# Reading an antibody interface with CusF

The target is CusF from Pseudomonadaceae, a protein of the Cu(I)/Ag(I) efflux system. The modelled site spans strands and loops that mix hydrophobic, polar and positively charged side chains.

Target sequence: MNLAHFALATVLLLPTAQAAETATTPAVNQQPTVQTASVTGTVQKLMPEKNRIVIAHGPVPALGWPAMTMGFKATPAQIASLAPGDRIAFEFRSTGMRSTILRIEKR

Starting antibody Fv: VH: EVQLVQSGAEVKKPGSSVKVSCKASGGTLDHSVVSWVRQAPGQGLEWMGAIDTLTNTANYAQKFQGRVTITADESTSTAYMELSSLRSEDTAVYYCARLSLEPDGVYYWGQGTLVTVSS VL: NFMLTQPHSVSESPGKTVTISCTRSSGSITSNFVQWYQQRPGSAPTTVIYENTKRPSGVPDRFSGSIDSSSNSASLTISGLKTEDEADYYCQSDLVRTLALIFGGGTKLTVL

Predicted complex (target, then binder):
């Protein structure tokens, strides 16, 4: 058993380490990036087999989004009521790169 | 798990173009963002651009705008990155990385493609 | 539009704990998810943390991620260090509007 070699090697090998030895979980803000917003748009494409609607939507200031075209997850019932070219108002939930329709109305 | 399999290593002359493929094996590229990231020898990761396969919309890093084209073919589950006007500083390993938009947000990486640009 | 800054290198002994920082230059660290990648020499990166704190299947729970809004940073913590943890580590954030991946400069972890 060679305790002195371990202790000596540890002392000699760590002159510039930025690593901190810590066993504690920091008290940090770990809030998820989940947001809801409402916007209007035009249905570009319906993809019922993929549970998706491609929508050209107006700006979403609450999220800092410009007007753009995105895919949104939707239920079969929501999709069945729509056609390409329909003008809609909808509420959605955004989590990272994923967006899900919460409510949708034809205009 | 879906695996990303990239095309083999290439040796190119300056001024030429390279097209690297990235095929989803055991699944599809549906509902995903496919990014292309390169790494020069001894350097960090550098984002080049990405394509959203649902909308078929590509975006490029400003550094590569005008030299890079990213496409996807849903029927073959393959994404492509083409880089033109190659020069020696383009020597790097080129990775594709896929983010599935459903069900989770994990990036999965291809094995990488070495592109060597030399005379 | 923002940069992610990581220390160039960190080192620690087997069995100890290391924390690698990732500081965002502008805007809030909470605005965009942070991922962490491990890259061993000669290998592709692999995801060890996604969506700030989550581990993919197969990543041991001694890898943890955290966010600190007060310092505008993310951290990767590796407890119970093993010699196989010696690798380069990158933090990364997504920009939804442009699909851009913003990478930190990478941190070389040496396990002595």
């Amino acid at each position: 058993m060679n305790l002195a070699h371990f202790a000596l090697a540890t002392v000699l090998l760590l002159p510039t380490a930025q690593a901190a030895e810590t066993a504690t979980t920091p008290a940090v803000n770990q809030q998820p990036t989940v947001q809801t917003a409402s916007v209007t748009g035009t249905v570009q494409k319906l993809m019922p087999e993929k549970n998706r609607i491609v929508i050209a939507h107006g700006p979403v200031p609450a999220l800092g989004w410009p007007a753009m075209t995105m895919g949104f997850k939707a239920t079969p019932a929501q999709i069945a009521s729509l056609a390409p070219g329909d003008r809609i108002a909808f509420e959605f939930r955004s989590t990272g790169m994923r967006s899900t329709i919460l409510r949708i109305e034809k205009r | 798990e879906v695996q990303l399999v990239q095309s083999g290593a290439e040796v190119k002359k300056p001024g030429s173009s390279v097209k690297v493929s990235c095929k989803a094996s055991g699944g599809t590229l549906d509902h995903s963002v496919v990014s292309w990231v390169r790494q020069a020898p001894g350097q960090g990761l550098e984002w080049m651009g990405a394509i959203d396969t649902l909308t078929n919309t590509a975006n490029y890093a400003q550094k590569f705008q005008g030299r890079v084209t990213i496409t996807a073919d849903e029927s073959t589950s393959t994404a492509y990155m083409e880089l033109s006007s190659l020069r020696s500083e383009d020597t790097a390993v080129y990775y594709c990385a896929r983010l599935s938009l459903e069900p989770d947000g994990v990036y999965y990486w291809g094995q990488g493609t070495l592109v060597t640009v030399s005379s | 539009n923002f940069m992610l800054t990581q220390p160039h290198s960190v080192s620690e002994s087997p069995g100890k704990t290391v924390t690698i920082s990732c500081t965002r230059s502008s805007g809030s660290i909470t605005s965009n998810f942070v991922q962490w990648y491990q890259q061993r020499p000669g290998s592709a990166p692999t995801t060890v943390i996604y969506e700030n704190t989550k581990r993919p299947s197969g990543v041991p729970d001694r890898f943890s991620g955290s966010i600190d809004s007060s310092s505008n940073s993310a951290s990767l913590t590796i407890s119970g260090l093993k010699t196989e943890d010696e690798a380069d580590y990158y933090c990364q954030s997504d920009l939804v509007r442009t699909l851009a991946l913003i990478f930190g400069g990478g941190t070389k972890l040496t396990v002595l």

Numbering is sequential along each chain. All structures and outcomes here are computed, and none has been checked by experiment. Each mutant is compared with the parent sequence, the best design so far, and its edits are dropped unless stated otherwise.

## The CDR3 loops and heavy-chain CDR2

Does light-chain V96N + R97M impair predicted binding?

Result: Yes, predicted binding is impaired. In the parent sequence's light-chain CDR3, Val96 rests against target Trp65 and Met97, and Arg97 against target Pro66. The mutant cannot be placed reliably. Polar asparagine may suit this hydrophobic patch poorly, but either edit could be responsible.

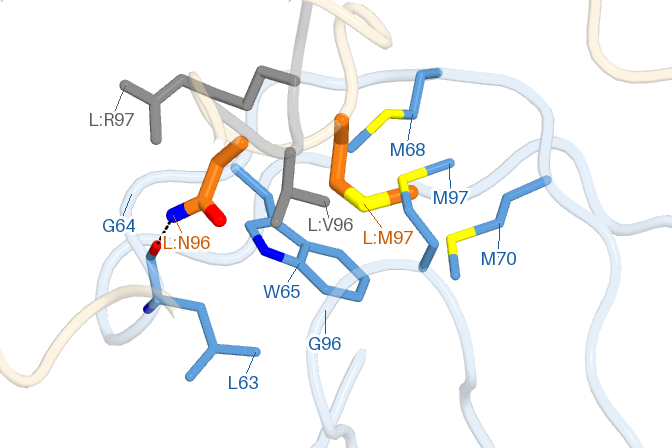
Light-chain V96N + R97M near target Trp65, Met68 and Met97, with old side chains gray, new ones orange and target residues blue. Each close-up shows one of several predicted models, with close polar atoms joined by dashes; the text goes by what most predictions agree on, which may be fewer bonds.

How does modelled binding shift, if at all, with heavy-chain E102W + G105R?

Result: It shifts sharply downward in the model, leaving no dependable pose. These CDR3 edits remove the acid that forms salt bridges with target Arg52 and Lys73, and put an arginine near target Arg98. Unfavorable charge and added bulk are both plausible causes.

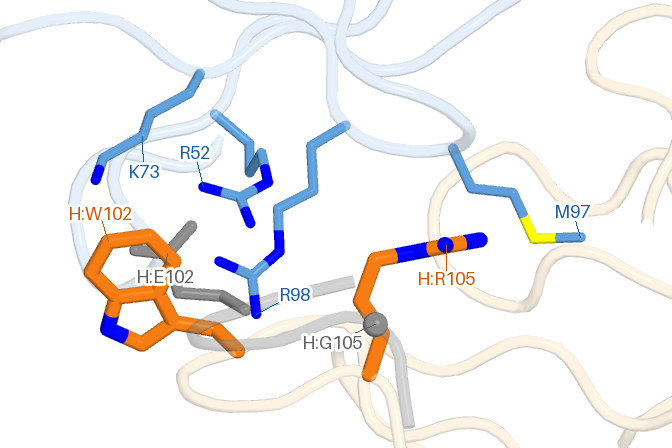
Heavy-chain E102W + G105R with target Arg52, Lys73, Met97 and Arg98.

Does heavy-chain L54I + light-chain L99N reduce the predicted hold on the target?

Result: Yes, the predicted hold is reduced. Heavy-chain Leu54 in CDR2 originally meets target Met47, Arg52 and Gly71, while light-chain Leu99 in CDR3 meets target Met97. Altered branching or lost hydrophobic surface could spoil that fit, though the mutant's pose is too uncertain to tell.

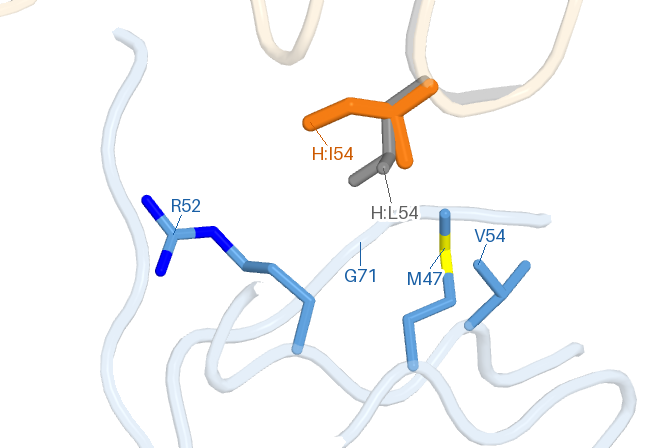
Heavy-chain L54I overlaid on the earlier pose, with target Met47, Arg52, Val54 and Gly71.

## The CDR1 loops and light-chain CDR2

If we make heavy-chain D30M, do we lose predicted affinity?

Result: No, predicted affinity stays about the same. The pose moves, and this CDR1 position trades a salt bridge with target Lys50 for packing against the same lysine. The charge pair therefore appears replaceable.

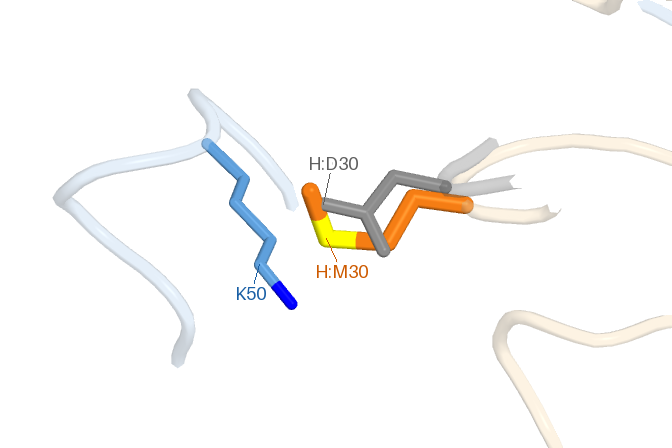
Heavy-chain D30M beside target Lys50.

Does light-chain F33V impair computed binding?

Result: No, it improves computed binding, and the edit is carried forward. Phenylalanine at this CDR1 position contacts target Thr33, Thr95 and Gly96; valine keeps the latter two. As the antibody resettles, heavy-chain Val33 gains packing with target Met97 and light-chain Glu51 with target Thr95, while heavy-chain Glu74 loses its salt bridge to target Lys50. The smaller side chain may allow better seating overall.

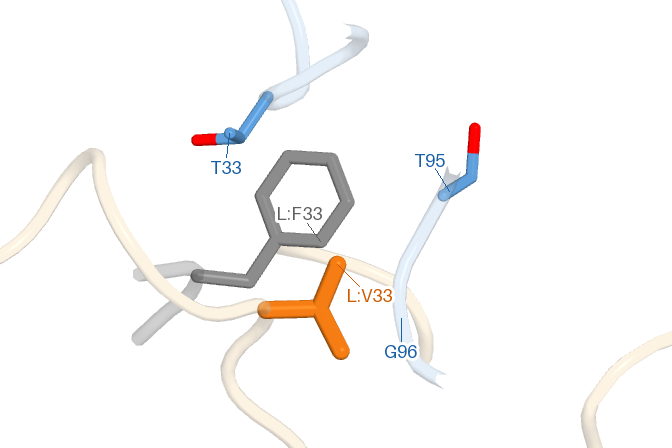
Light-chain F33V with target Thr33, Thr95 and Gly96.

Which way, if any, does predicted binding move with light-chain E51N?

Result: Predicted binding moves downward. The CDR2 glutamate lies against target Thr95 and forms a salt bridge with target Arg98, whereas the shorter, neutral asparagine only grazes Thr95. Heavy-chain Asp104 pairs with target Arg98 in the altered pose, apparently without making up the loss.

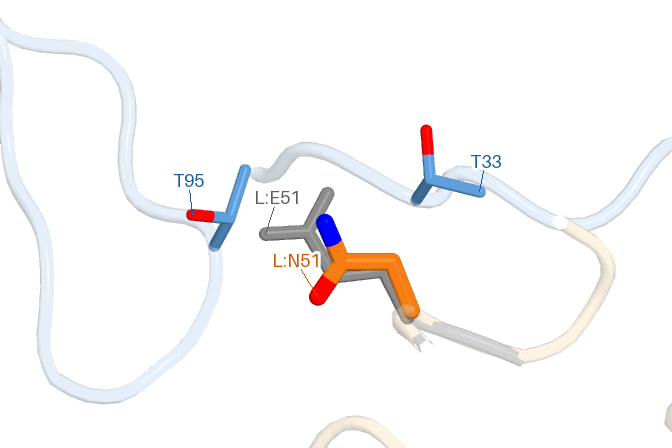
Light-chain E51N with target Thr33 and Thr95, the earlier binder overlaid on the new pose.

## Around the target's methionines

Does heavy-chain L99F + light-chain R97L loosen the modelled hold?

Result: Yes, the modelled hold loosens. Both CDR3 positions keep their target partners, Met97 and Pro66 respectively, and the new leucine also reaches target Met68. However, the pose changes and heavy-chain Leu101 leaves target Met97. Crowding by the aromatic ring is one possibility, though neither edit is tested alone.

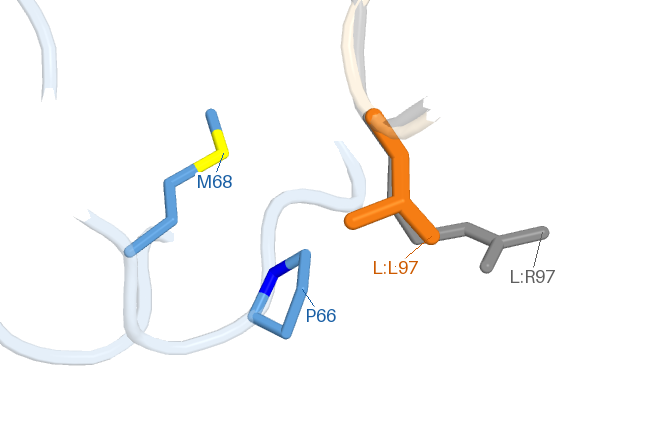
Light-chain R97L with target Pro66 and Met68, the earlier binder overlaid on the new pose.

If we make heavy-chain T55R + L99I, does expected affinity fall?

Result: Yes, expected affinity falls. Arginine in CDR2 turns a glancing contact with target Thr69 into packing, but isoleucine in CDR3 scarcely reaches target Met97, against which leucine sat. Heavy-chain Val33 and Leu101 also lose that methionine, and this thinner cover may outweigh the gain.

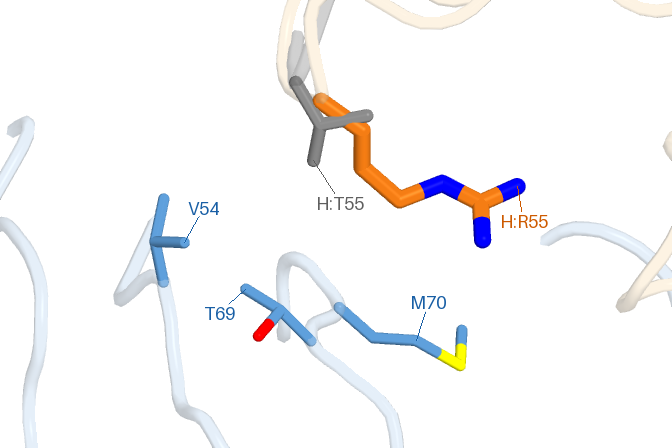
Heavy-chain T55R with target Val54, Thr69 and Met70.

## Heavy-chain CDR1 and the basic patch

Does heavy-chain D30W impair predicted binding?

Result: No, predicted binding is left essentially intact. In the current parent sequence, the aspartate only brushes target Lys50, and tryptophan finds no lasting partner. As with methionine earlier, this position seems to contribute little.

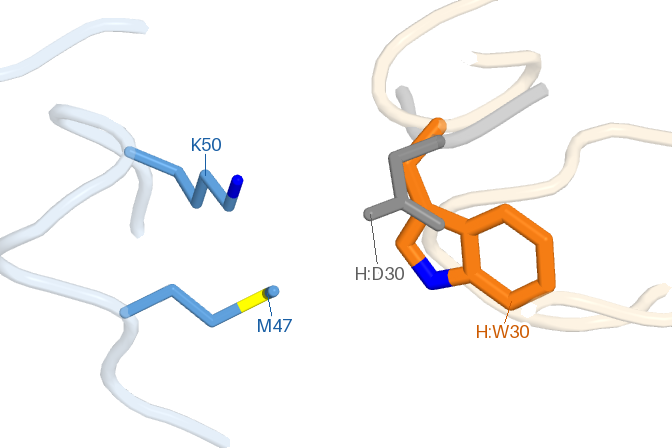
Heavy-chain D30W with target Met47 and Lys50.

How does computed binding shift, if at all, with heavy-chain H31R?

Result: Computed binding hardly shifts. Histidine leans on target Lys50. Arginine keeps that contact, hydrogen-bonds to the lysine's backbone and lies against target Arg52. Repulsion between the two arginines may cancel the benefit of the added contacts.

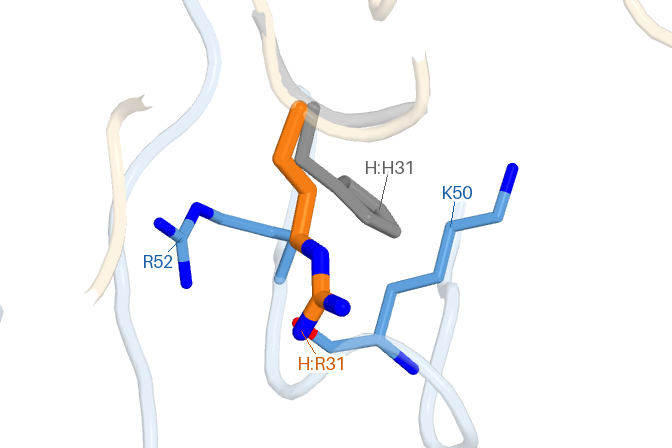
Heavy-chain H31R with target Lys50 and Arg52, the earlier binder overlaid on the new pose.

## Light-chain CDR1 and CDR3

Does light-chain T30H + D94H reduce the expected hold?

Result: Yes, the expected hold is reduced. Light-chain position 30 stays at the fringe of the interface, and His94 meets target Met97 as the aspartate did. The pose moves, separating heavy-chain Leu101 from target Met97 and light-chain Val33 from target Gly96. The cost may thus be indirect, and it cannot be assigned to either histidine.

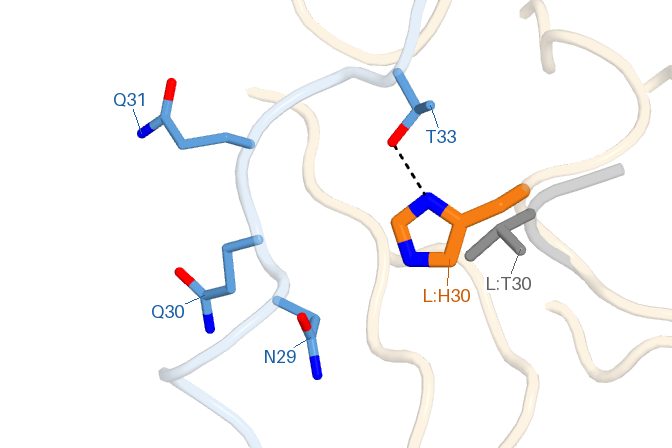
Light-chain T30H with target Asn29, Gln30, Gln31 and Thr33.

If we make light-chain L99V, do we lose predicted affinity?

Result: Yes, predicted affinity falls steeply. Leucine sits against target Met97, while the valine mutant has no reliable pose. Valine is also hydrophobic but is shorter, suggesting that reach and shape matter here. The contacts do not explain why the earlier mutant containing light-chain L99N suffers less.

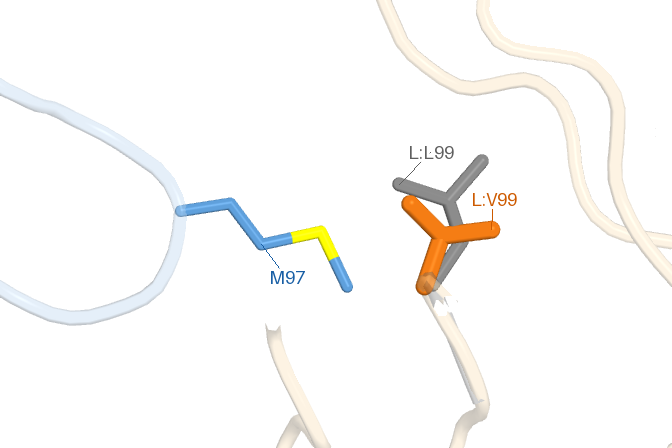
Light-chain L99V overlaid on the earlier pose, with target Met97.

## Around target Arg52, Met97 and Arg98

Does heavy-chain H31D impair modelled binding?

Result: No, it improves modelled binding, and the edit joins the parent sequence. Where histidine touched target Lys50, aspartate packs against target Arg52 and forms a salt bridge with it. Neighboring heavy-chain Asp30 takes over packing with the lysine. Since arginine here makes little difference, complementary charge is the likely advantage.

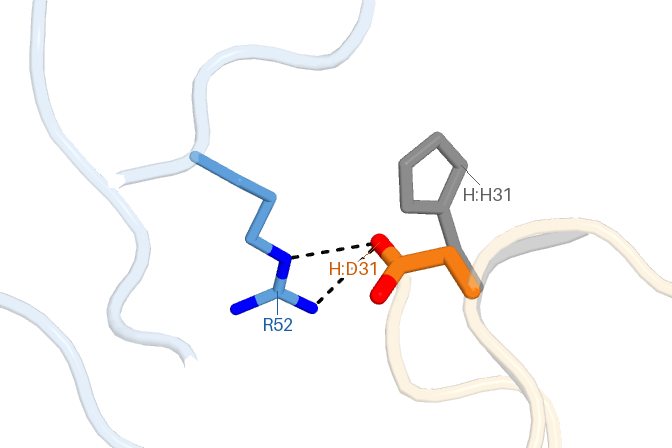
Heavy-chain H31D with target Arg52, the earlier binder overlaid on the new pose.

What shift, if any, does heavy-chain P103Y + light-chain L95M bring to predicted binding?

Result: Predicted binding shifts downward. The heavy-chain proline skims target Arg98, whereas tyrosine hydrogen-bonds to the backbone of target Gln18. Light-chain position 95 stays marginal to target Met97. The rearranged complex loses packing with target Lys50, Arg52 and Lys73, which may outweigh its new hydrogen bonds.

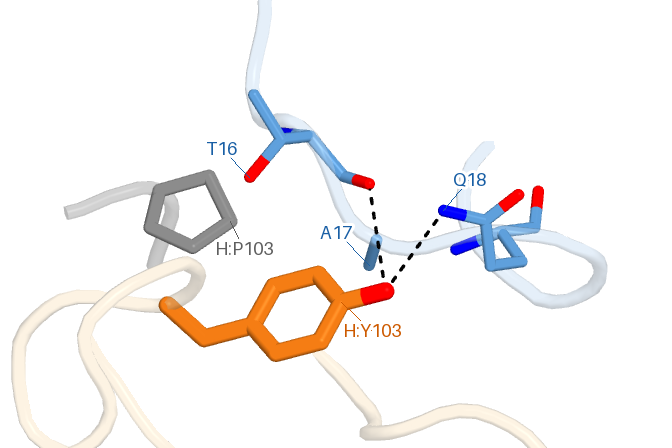
Heavy-chain P103Y with target Thr16, Ala17 and Gln18, the earlier binder overlaid on the new pose.

Does light-chain L95F weaken the computed hold?

Result: Yes, the computed hold weakens. Neither leucine nor phenylalanine makes much contact with target Met97, but neighboring light-chain Val96 slips from that methionine to target Gly96. The bulky ring may disturb how CDR3 presents its other side chains.

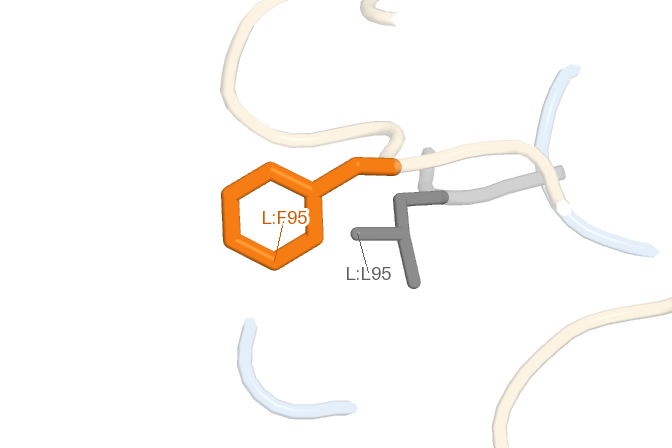
Light-chain L95F, with no target residue near enough to draw.

If we make heavy-chain P103D + light-chain N52V, do we lose expected affinity?

Result: No, we gain expected affinity, and both edits are kept. In heavy-chain CDR3, Asp103 uses its backbone to hydrogen-bond with target Arg98, which proline only skimmed. In light-chain CDR2, Val52 settles against target Pro32, replacing asparagine's faint contacts with target Gln31 and Thr33. Heavy-chain Glu102 loses its salt bridge to target Lys73 as the pose adjusts. A freer backbone, added negative charge or hydrophobic packing could each help, but their shares are unknown.

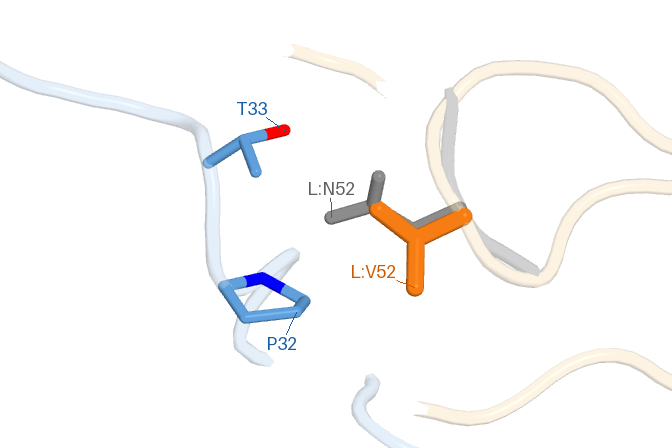
Light-chain N52V with target Pro32 and Thr33, the earlier binder overlaid on the new pose.

## The whole interface

The best design in this ranked series carries heavy-chain H31D + P103D and light-chain F33V + N52V. Its predicted binding is far better than the starting antibody's, and its interface is modelled with confidence.

Final sequence: VH: EVQLVQSGAEVKKPGSSVKVSCKASGGTLDDSVVSWVRQAPGQGLEWMGAIDTLTNTANYAQKFQGRVTITADESTSTAYMELSSLRSEDTAVYYCARLSLEDDGVYYWGQGTLVTVSS VL: NFMLTQPHSVSESPGKTVTISCTRSSGSITSNVVQWYQQRPGSAPTTVIYEVTKRPSGVPDRFSGSIDSSSNSASLTISGLKTEDEADYYCQSDLVRTLALIFGGGTKLTVL

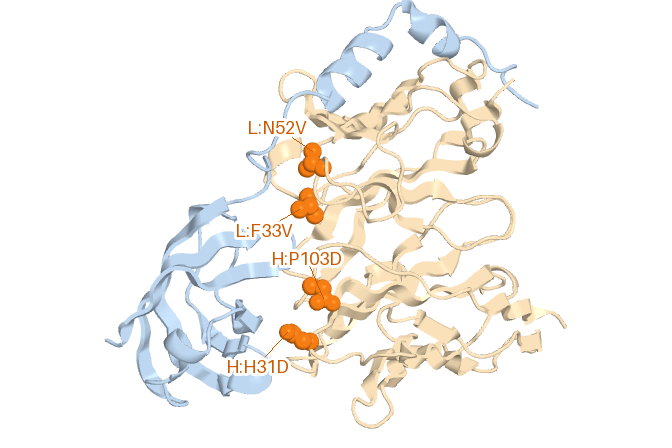
The final complex, with the target pale blue, the binder pale orange and side chains that differ from the start as orange spheres.

The predictions favor a closely fitted, mostly hydrophobic enclosure for target Met97, built from heavy-chain Val33, Leu99 and Leu101 and light-chain Asp94, Val96 and Leu99. Leucine at light-chain position 99 has the clearest individual support. Nearby, compact valine is preferred to phenylalanine at light-chain position 33.

They also favor acids facing the target's arginines: heavy-chain Asp31 for target Arg52, and light-chain Glu51 for target Arg98. Heavy-chain Asp103 and light-chain Val52 are supported only as a pair, while heavy-chain position 30 tolerates quite different side chains.

To preserve predicted binding, avoid shortening light-chain Leu99, replacing light-chain Glu51 with a short neutral residue, or placing a bulky ring at light-chain position 95. Be wary, too, of edits that add a peripheral contact while drawing other side chains away from target Met97.